User: Which surface of the target does this nanobody cover? The target is the ligand binding domain of an AsnC/Lrp transcription regulator from an unclassified Candidatus Bathyarchaeota archaeon.

Target: MVSIAYILINMDIGKGSVLTEALKEIPEIKELYNVYGIYDYVVRVEAETIDQLKYIIAKKIRPLNHIKSTLTMIAIE

Starting nanobody: QVQLVESGGGLVQAGGSLRLSCAASGITSSLLLMGWYRQAPGKERELVAGILIRYGVTYYADSVKGRFTISRDNAKNTVYLQMNSLKPEDTAVYYCAAIFIGEKAYQYWGQGTQVTVSS

Here is the predicted structure of the unmutated complex.
């Protein structure tokens, strides 16, 4: 059983490589895609529990520099 | 290849209801997310509701929570937006959007459907 989140990310203009490299260093991010649309990235985050998942999102992802906004959707697989 | 066709818009009095539909064609098994955006004159396009197609998990903007319901019919590759207790502030062009995952992620848009709520 895996708790998952899909996070749609907008970032500050011109900072994509810095944010991408920071996101790649987070082991719980299992998939990272550039989006051709109004979002810049979609990421898939996996954790064993919803509490762990919320911790990763709040403490490892949202504090990253250059994130303008996020939309997060959480499910259990 | 992928096409999104909205329907169900129109003119309705405040307090009324409308149901929007978005039928997707050309879909592969990589469809991640469908949703509804709206754009009123002079405003930026804003997300109204979204649904993770595989999981059925939903998202709503605060301005529509409790009044709008997004749902899916996977057999028809269609999402619906049930809009209740409509307000003049809900007047906008409503766009269906979808995100597909392949080698990259692509967001597709429908043509939009006008919703007008009169007082």
């Amino acid at each position: 059983m895996v708790s998952i989140a899909y996070i749609l990310i907008n970032m500050d203009i011109g900072k994509g490589s810095v944010l991408t490299e920071a996101l790649k260093e987070i082991p719980e991010i299992k998939e990272l895609y550039n989006v051709y649309g109004i979002y810049d990235y979609v990421v898939r985050v996996e954790a064993e529990t919803i509490d762990q998942l919320k911790y990763i999102i709040a403490k490892k992802i949202r504090p990253l520099n250059h994130i303008k906004s996020t939309l997060t959707m959480i499910a259990i697989e | 290849q992928v096409q999104l066709v909205e329907s169900g818009g129109g003119l309705v009095q405040a307090g009324g209801s409308l149901r929007l539909s978005c039928a997707a064609s050309g879909i592969t098994s990589s469809l991640l997310l469908m949703g509804w955006y709206r754009q009123a004159p002079g405003k930026e396009r804003e997300l109204v509701a979204g649904i993770l197609i595989r999981y059925g998990v939903t998202y709503y903007a605060d301005s529509v929570k409790g009044r709008f319901t997004i749902s899916r019919d996977n057999a028809k590759n269609t999402v619906y937006l049930q809009m209740n207790s409509l307000k003049p502030e809900d007047t906008a062009v409503y766009y269906c959007a979808a995100i597909f995952i392949g080698e990259k992620a692509y967001q597709y848009w429908g043509q939009g459907t006008q919703v007008t709520v009169s007082s």

Advisor: It covers a largely hydrophobic sheet face and an adjoining loop. The nanobody's CDR1 and CDR2 lie over target Tyr6 and the strand around Met73. Its CDR3 pairs backbone to backbone with target Asn34 and Tyr36, while its framework meets target Ile38 and Tyr39. Numbering is sequential along each chain, with no antibody scheme. All structures here are computed, and every verdict on binding comes from calculated interface scores, not experiments.

User: The first round makes the substitutions R54E and Y55F in the nanobody's CDR2. What happens?

Advisor: The pair is superior by the score and becomes the running best. Binder Arg54 forms a salt bridge with target Glu77, whereas Glu54 has no steady contact. Binder Tyr55 hydrogen-bonds to target Arg44 and Glu77 and touches Ile4 and Ala75; Phe55 instead rests against target Tyr6, Ala75 and Ile76. Binder Leu52 also reaches target Ala75. Nonpolar packing may outweigh the lost polar bonds, but neither substitution can be credited alone.

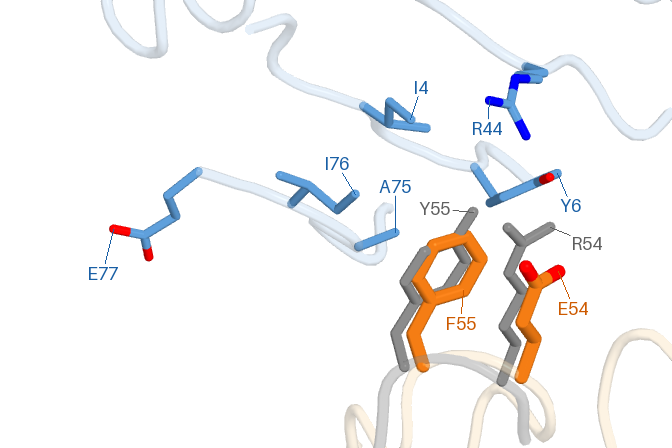
Y55F and R54E near target Tyr6, Arg44, Ala75, Ile76 and Glu77, with old side chains gray, new ones orange and target residues blue. The close-ups each come from a single predicted structure, whose polar contacts are dashed; the text counts only contacts that most of the models share.

User: What about F55M with A105N?

Advisor: By the score, this is far inferior to the running best. Binder Met55 touches target Ile4 and Tyr6 but gives up the ring's contacts with Ala75 and Ile76. Binder Asn105 keeps alanine's backbone pairing with target Tyr36 and adds contact with Tyr33, but its bond to Asn34 is no longer backbone to backbone. Either change could be responsible.

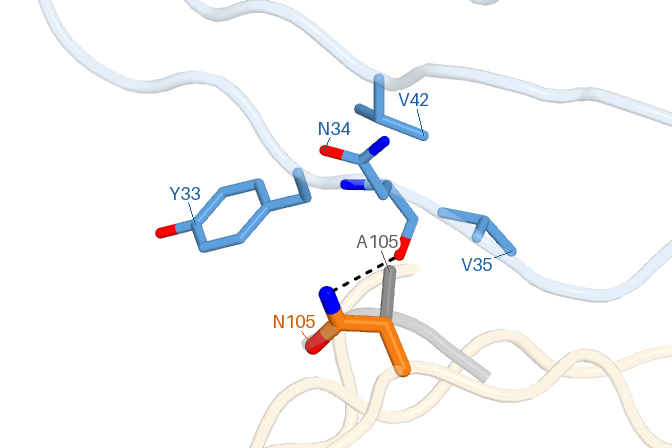
A105N beside target Tyr33, Asn34, Val35 and Val42.

User: And F55K with Y106P?

Advisor: That variant is far inferior by the score, with no reliable placement on the target. It removes binder Phe55 from its nonpolar patch and binder Tyr106 from target Tyr36. Lysine would bring positive charge near target Arg44, and proline could distort the paired CDR3 strand, though both explanations are inferences.

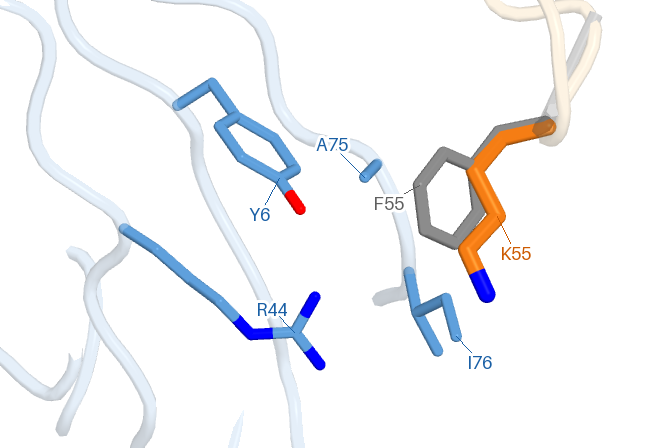
F55K, laid onto the earlier design's pose, near target Tyr6, Arg44, Ala75 and Ile76.

User: How does V57S fare?

Advisor: It is superior by the score, so Ser57 joins the running best. Binder Val57 simply leans on target Ala75, while serine hydrogen-bonds to the backbone of target Ile74 and Ala75. Binder Leu33 also gains contact with target Leu8. This substitution stands alone, so the credit is its own; a small hydroxyl side chain probably suits the strand's exposed backbone.

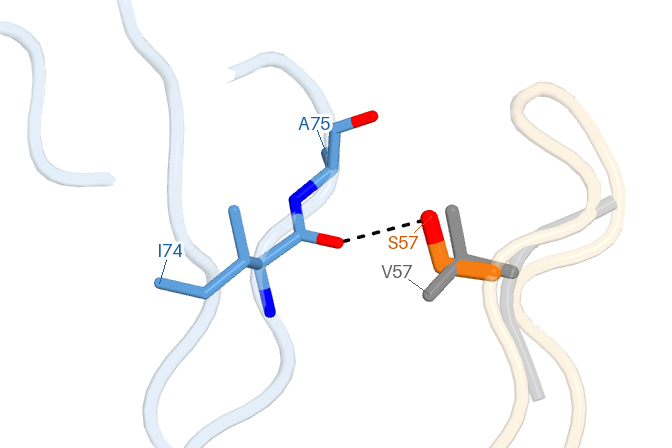
V57S beside target Ile74 and Ala75.

User: What do G50E and I51L do?

Advisor: They are about level by the score and are not kept. Binder Gly50 only grazes target Met73, and Glu50 packs against it, but binder Leu33 loses its contact with that methionine. The gain and loss may cancel. Binder residue 51 hardly reaches target Met73 as either isoleucine or leucine.

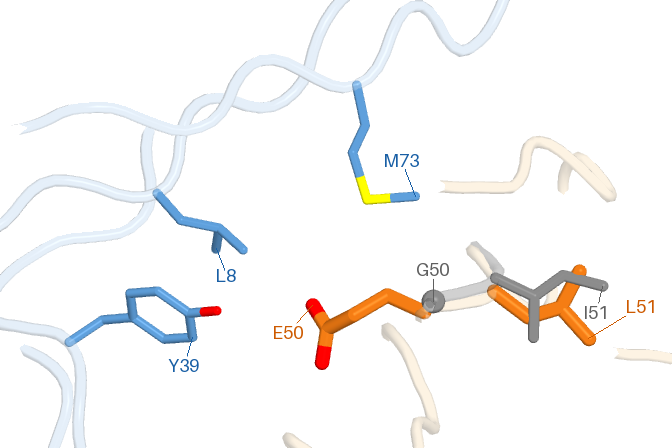
G50E and I51L near target Leu8, Tyr39 and Met73.

User: Next is F55I with K104I.

Advisor: The result is far inferior by the score, and the modelled docking is uncertain. In the running best, binder Lys104 both packs against and hydrogen-bonds to target Tyr36. Isoleucine's side chain cannot make that bond, and at binder position 55 it may cover the target poorly compared with a flat ring.

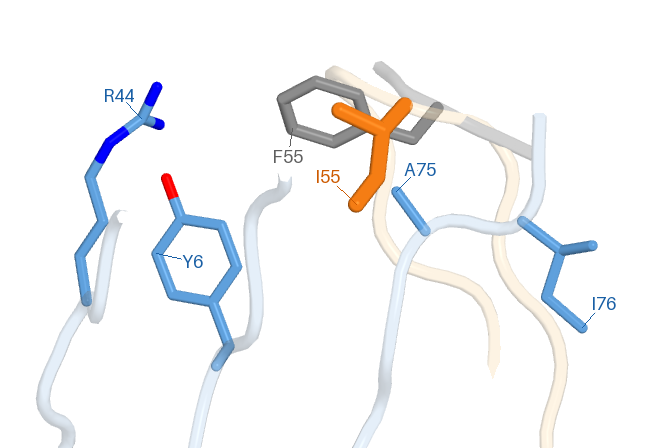
F55I near target Tyr6, Arg44, Ala75 and Ile76.

User: How about F55L with Y59F?

Advisor: This pair is also far inferior by the score and yields no trustworthy complex. Binder Tyr59, which lies on target Leu71, loses only its hydroxyl, while binder position 55 loses the ring spanning target Tyr6, Ala75 and Ile76. I suspect the ring matters more, but the round does not separate them.

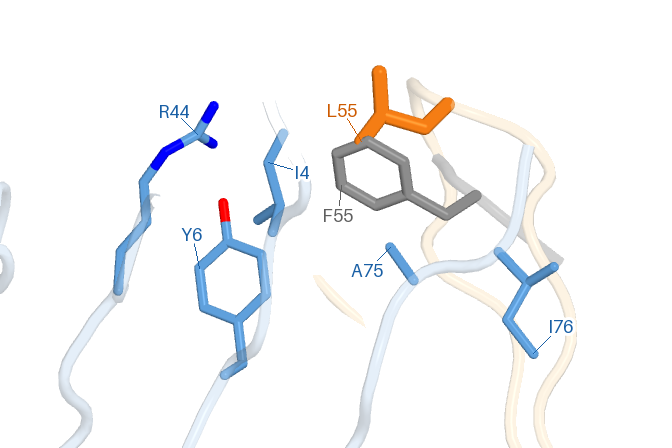
F55L near target Ile4, Tyr6, Arg44, Ala75 and Ile76.

User: What comes of I51W with L52Y?

Advisor: By the score it is far inferior, with no dependable binding position. Binder Leu52 nestles among target Tyr6, Met73 and Ala75, where tyrosine may be too large. Binder Ile51 scarcely meets the target, so tryptophan there might instead disturb the nanobody's own packing.

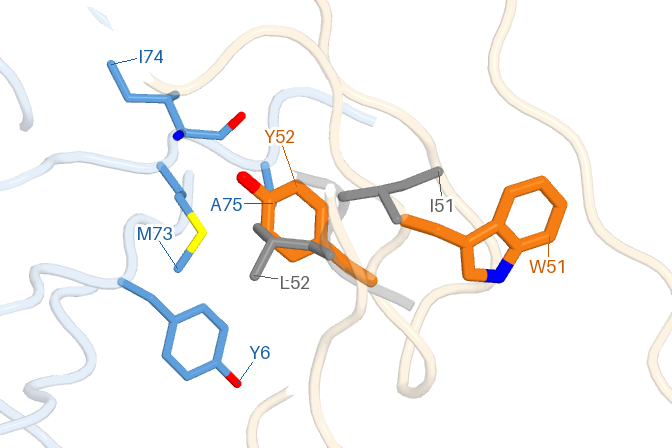
I51W and L52Y near target Tyr6, Met73, Ile74 and Ala75.

User: And L52R with F55Y?

Advisor: The combination is far inferior by the score, and its placement is unresolved. Arginine would put a charge where binder Leu52 meets target Tyr6, Met73 and Ala75. That seems the likelier cause, since the starting design docks with tyrosine at binder position 55.

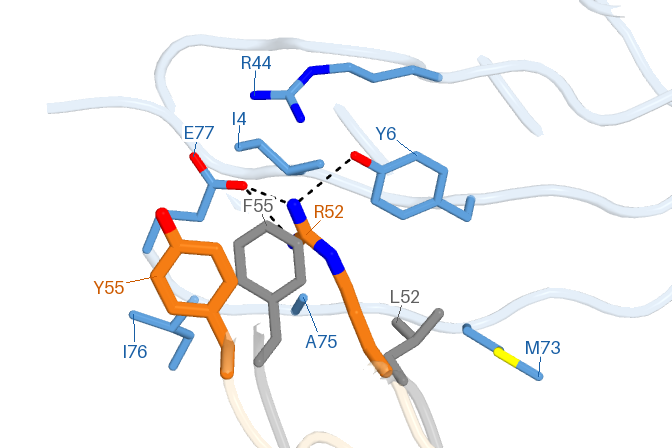
L52R and F55Y near target Tyr6, Arg44, Met73, Ala75 and Ile76.

User: What happens with I99L and I101L in CDR3?

Advisor: Together they are superior by the score, and both enter the running best. Binder Ile99 packs against target Leu8 and Tyr39, whereas Leu99 only brushes Leu8 and Val35. Binder Leu101 keeps isoleucine's contact with target Tyr33, and binder Leu33 loses target Leu8. The contacts do not explain the gain, and neither leucine is tested alone.

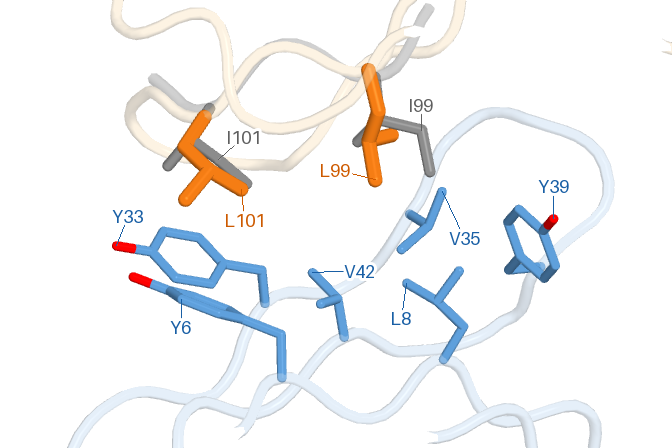
I99L and I101L near target Leu8, Tyr33, Val35 and Tyr39.

User: Does G102R change anything?

Advisor: It is essentially unchanged by the score, so glycine stays. Both glycine and arginine at this binder position merely skim target Tyr33, although binder Lys104 gains contact with target Asn34. The position appears too peripheral for a long side chain to help.

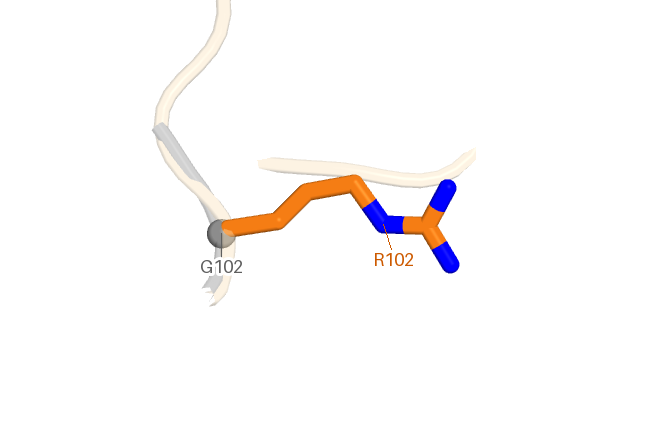
G102R, with no target residue close enough to be drawn.

User: What about F55Y with Q107M?

Advisor: The pair ties with the running best by the score and is not carried forward. Binder Tyr55 keeps phenylalanine's contacts and adds a hydrogen bond to target Arg44. Binder Met107 preserves the backbone pairing with target Tyr36 and the contact with Tyr39, trading glutamine's bond to the target's Ile38 backbone for packing on that residue. Either ring seems acceptable at 55, which strengthens the suspicion against the earlier L52R.

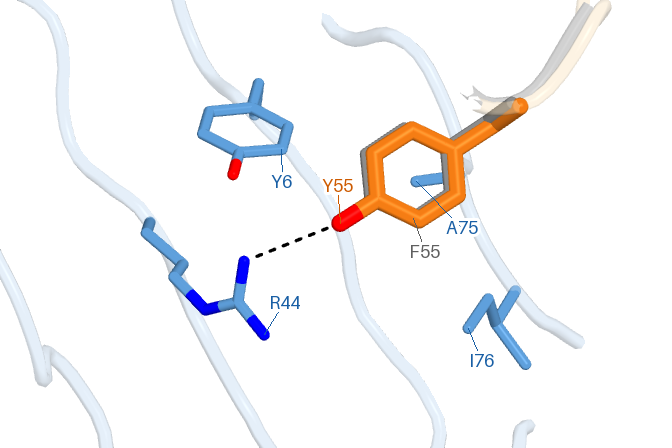
F55Y near target Tyr6, Arg44, Ala75 and Ile76.

User: And K104H alone?

Advisor: By the score it is comparable, so lysine remains. At this stage binder Lys104 just rests against target Tyr36, and histidine does the same. That contact apparently does not require lysine's full positive charge.

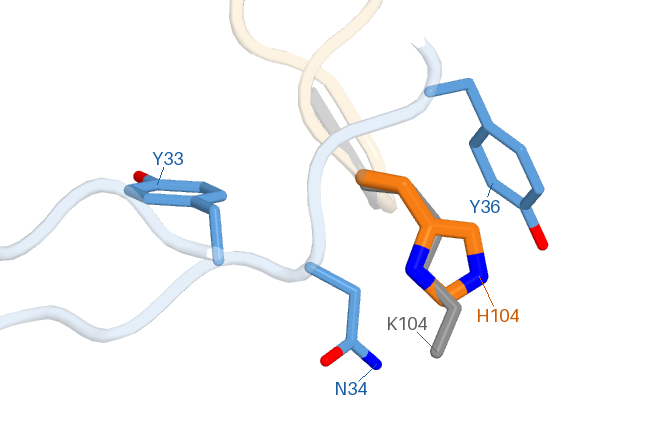
K104H beside target Tyr33, Asn34 and Tyr36.

User: How do L32I and L52K fare?

Advisor: They are far inferior by the score, leaving no convincing docked structure. Binder Leu32 and Leu52 both touch target Tyr6, and Leu52 also covers target Met73 and Ala75. Burying lysine's charge there is plausibly costlier than reshaping a leucine into isoleucine, though either could contribute.

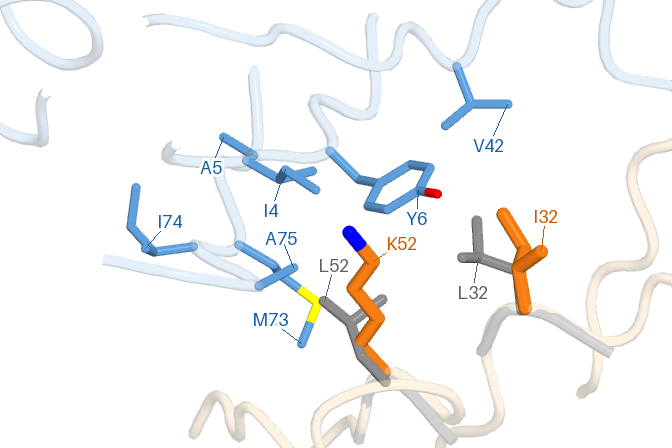
L32I and L52K, laid onto the earlier design's pose, near target Tyr6, Met73 and Ala75.

User: What if K104H comes with Q107K?

Advisor: That is roughly even by the score, and the running best stands. Binder His104 keeps target Tyr36 and adds packing and a hydrogen bond with target Asn34. Binder Lys107 loses glutamine's links to target Tyr36, Ile38 and Tyr39, only grazing Val35. Binder Tyr37 and Trp109 also lose their hold on that target loop. The contacts do not readily explain why so much loss costs so little.

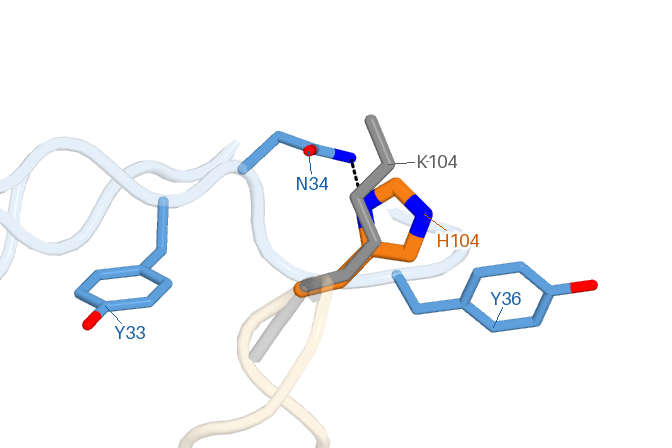
K104H near target Tyr33, Asn34 and Tyr36.

User: What does S57Y do?

Advisor: It is far inferior by the score. Binder Tyr57 lies against target Met73 and Ile74 but forfeits serine's hydrogen bond to the Ile74 backbone. Its neighbors suffer too: binder Leu52 loses target Ala75, Phe55 loses target Ile76, and Tyr59 loses target Met73. The large ring probably pushes CDR2 out of its close fit.

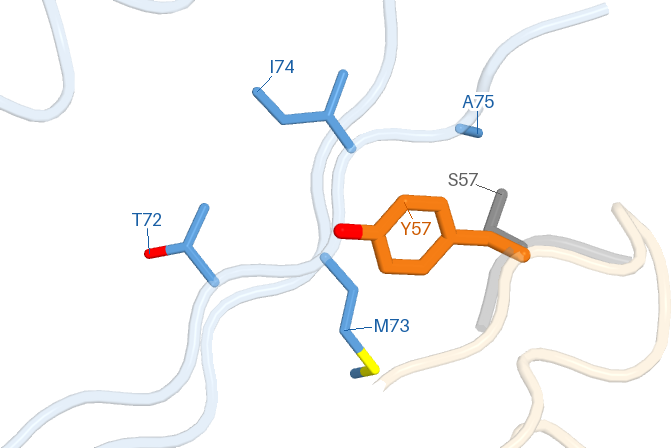
S57Y beside target Thr72, Met73, Ile74 and Ala75.

User: And E103W with A105F?

Advisor: By the score, the pair is far inferior. Binder Glu103 just brushes target Tyr33, and Trp103 makes no lasting contact. Binder Phe105 keeps alanine's backbone bonds and its contact with target Val35, and adds Tyr33. However, binder Tyr37 loses its hydrogen bond to target Tyr39, and binder Phe55 loses target Ile76. Added bulk may shift the whole nanobody, though which substitution matters is unclear.

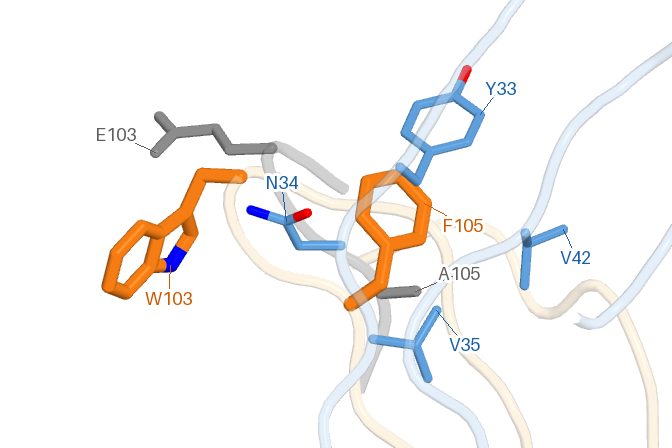
E103W and A105F near target Tyr33, Asn34, Val35 and Val42.

User: Which design is best overall?

Advisor: The one carrying R54E, Y55F, V57S, I99L and I101L. It is far superior to the start by the score, and its interface is predicted with confidence.

Final nanobody: QVQLVESGGGLVQAGGSLRLSCAASGITSSLLLMGWYRQAPGKERELVAGILIEFGSTYYADSVKGRFTISRDNAKNTVYLQMNSLKPEDTAVYYCAALFLGEKAYQYWGQGTQVTVSS

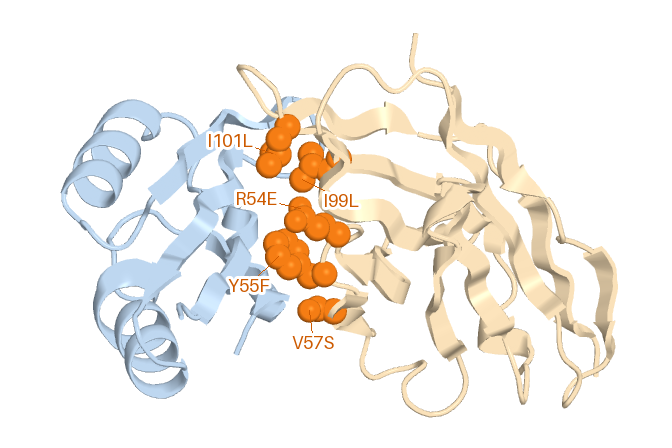
The whole final complex, with the target pale blue, the binder pale orange and side chains that differ from the start as orange spheres.

User: So what does this target want from a binder?

Advisor: The predictions favor nonpolar cover over target Tyr6, Met73, Ala75 and Ile76, supplied by binder Leu32, Leu33, Leu52 and an aromatic ring at 55, with binder Tyr59 on target Leu71 and Met73. At binder position 57 they favor a small side chain that bonds to the target's backbone; serine beating both valine and tyrosine is the cleanest evidence here.

Along the other edge, the favored design pairs the backbone of binder Ala105 and Gln107 with target Asn34 and Tyr36. Binder Lys104 and Tyr106 flank target Tyr36, while binder Tyr37 and Trp109 meet the loop at target Ile38. Leucines at binder positions 99 and 101 are favored as a pair, and positions 102, 104 and 107 tolerate the changes seen in the level rounds.

The predictions argue against bulk at binder position 57. They also disfavor charge or a large ring at 52, nonaromatic residues at 55, larger side chains at 105 and proline at 106, although each of those warnings rests on paired substitutions.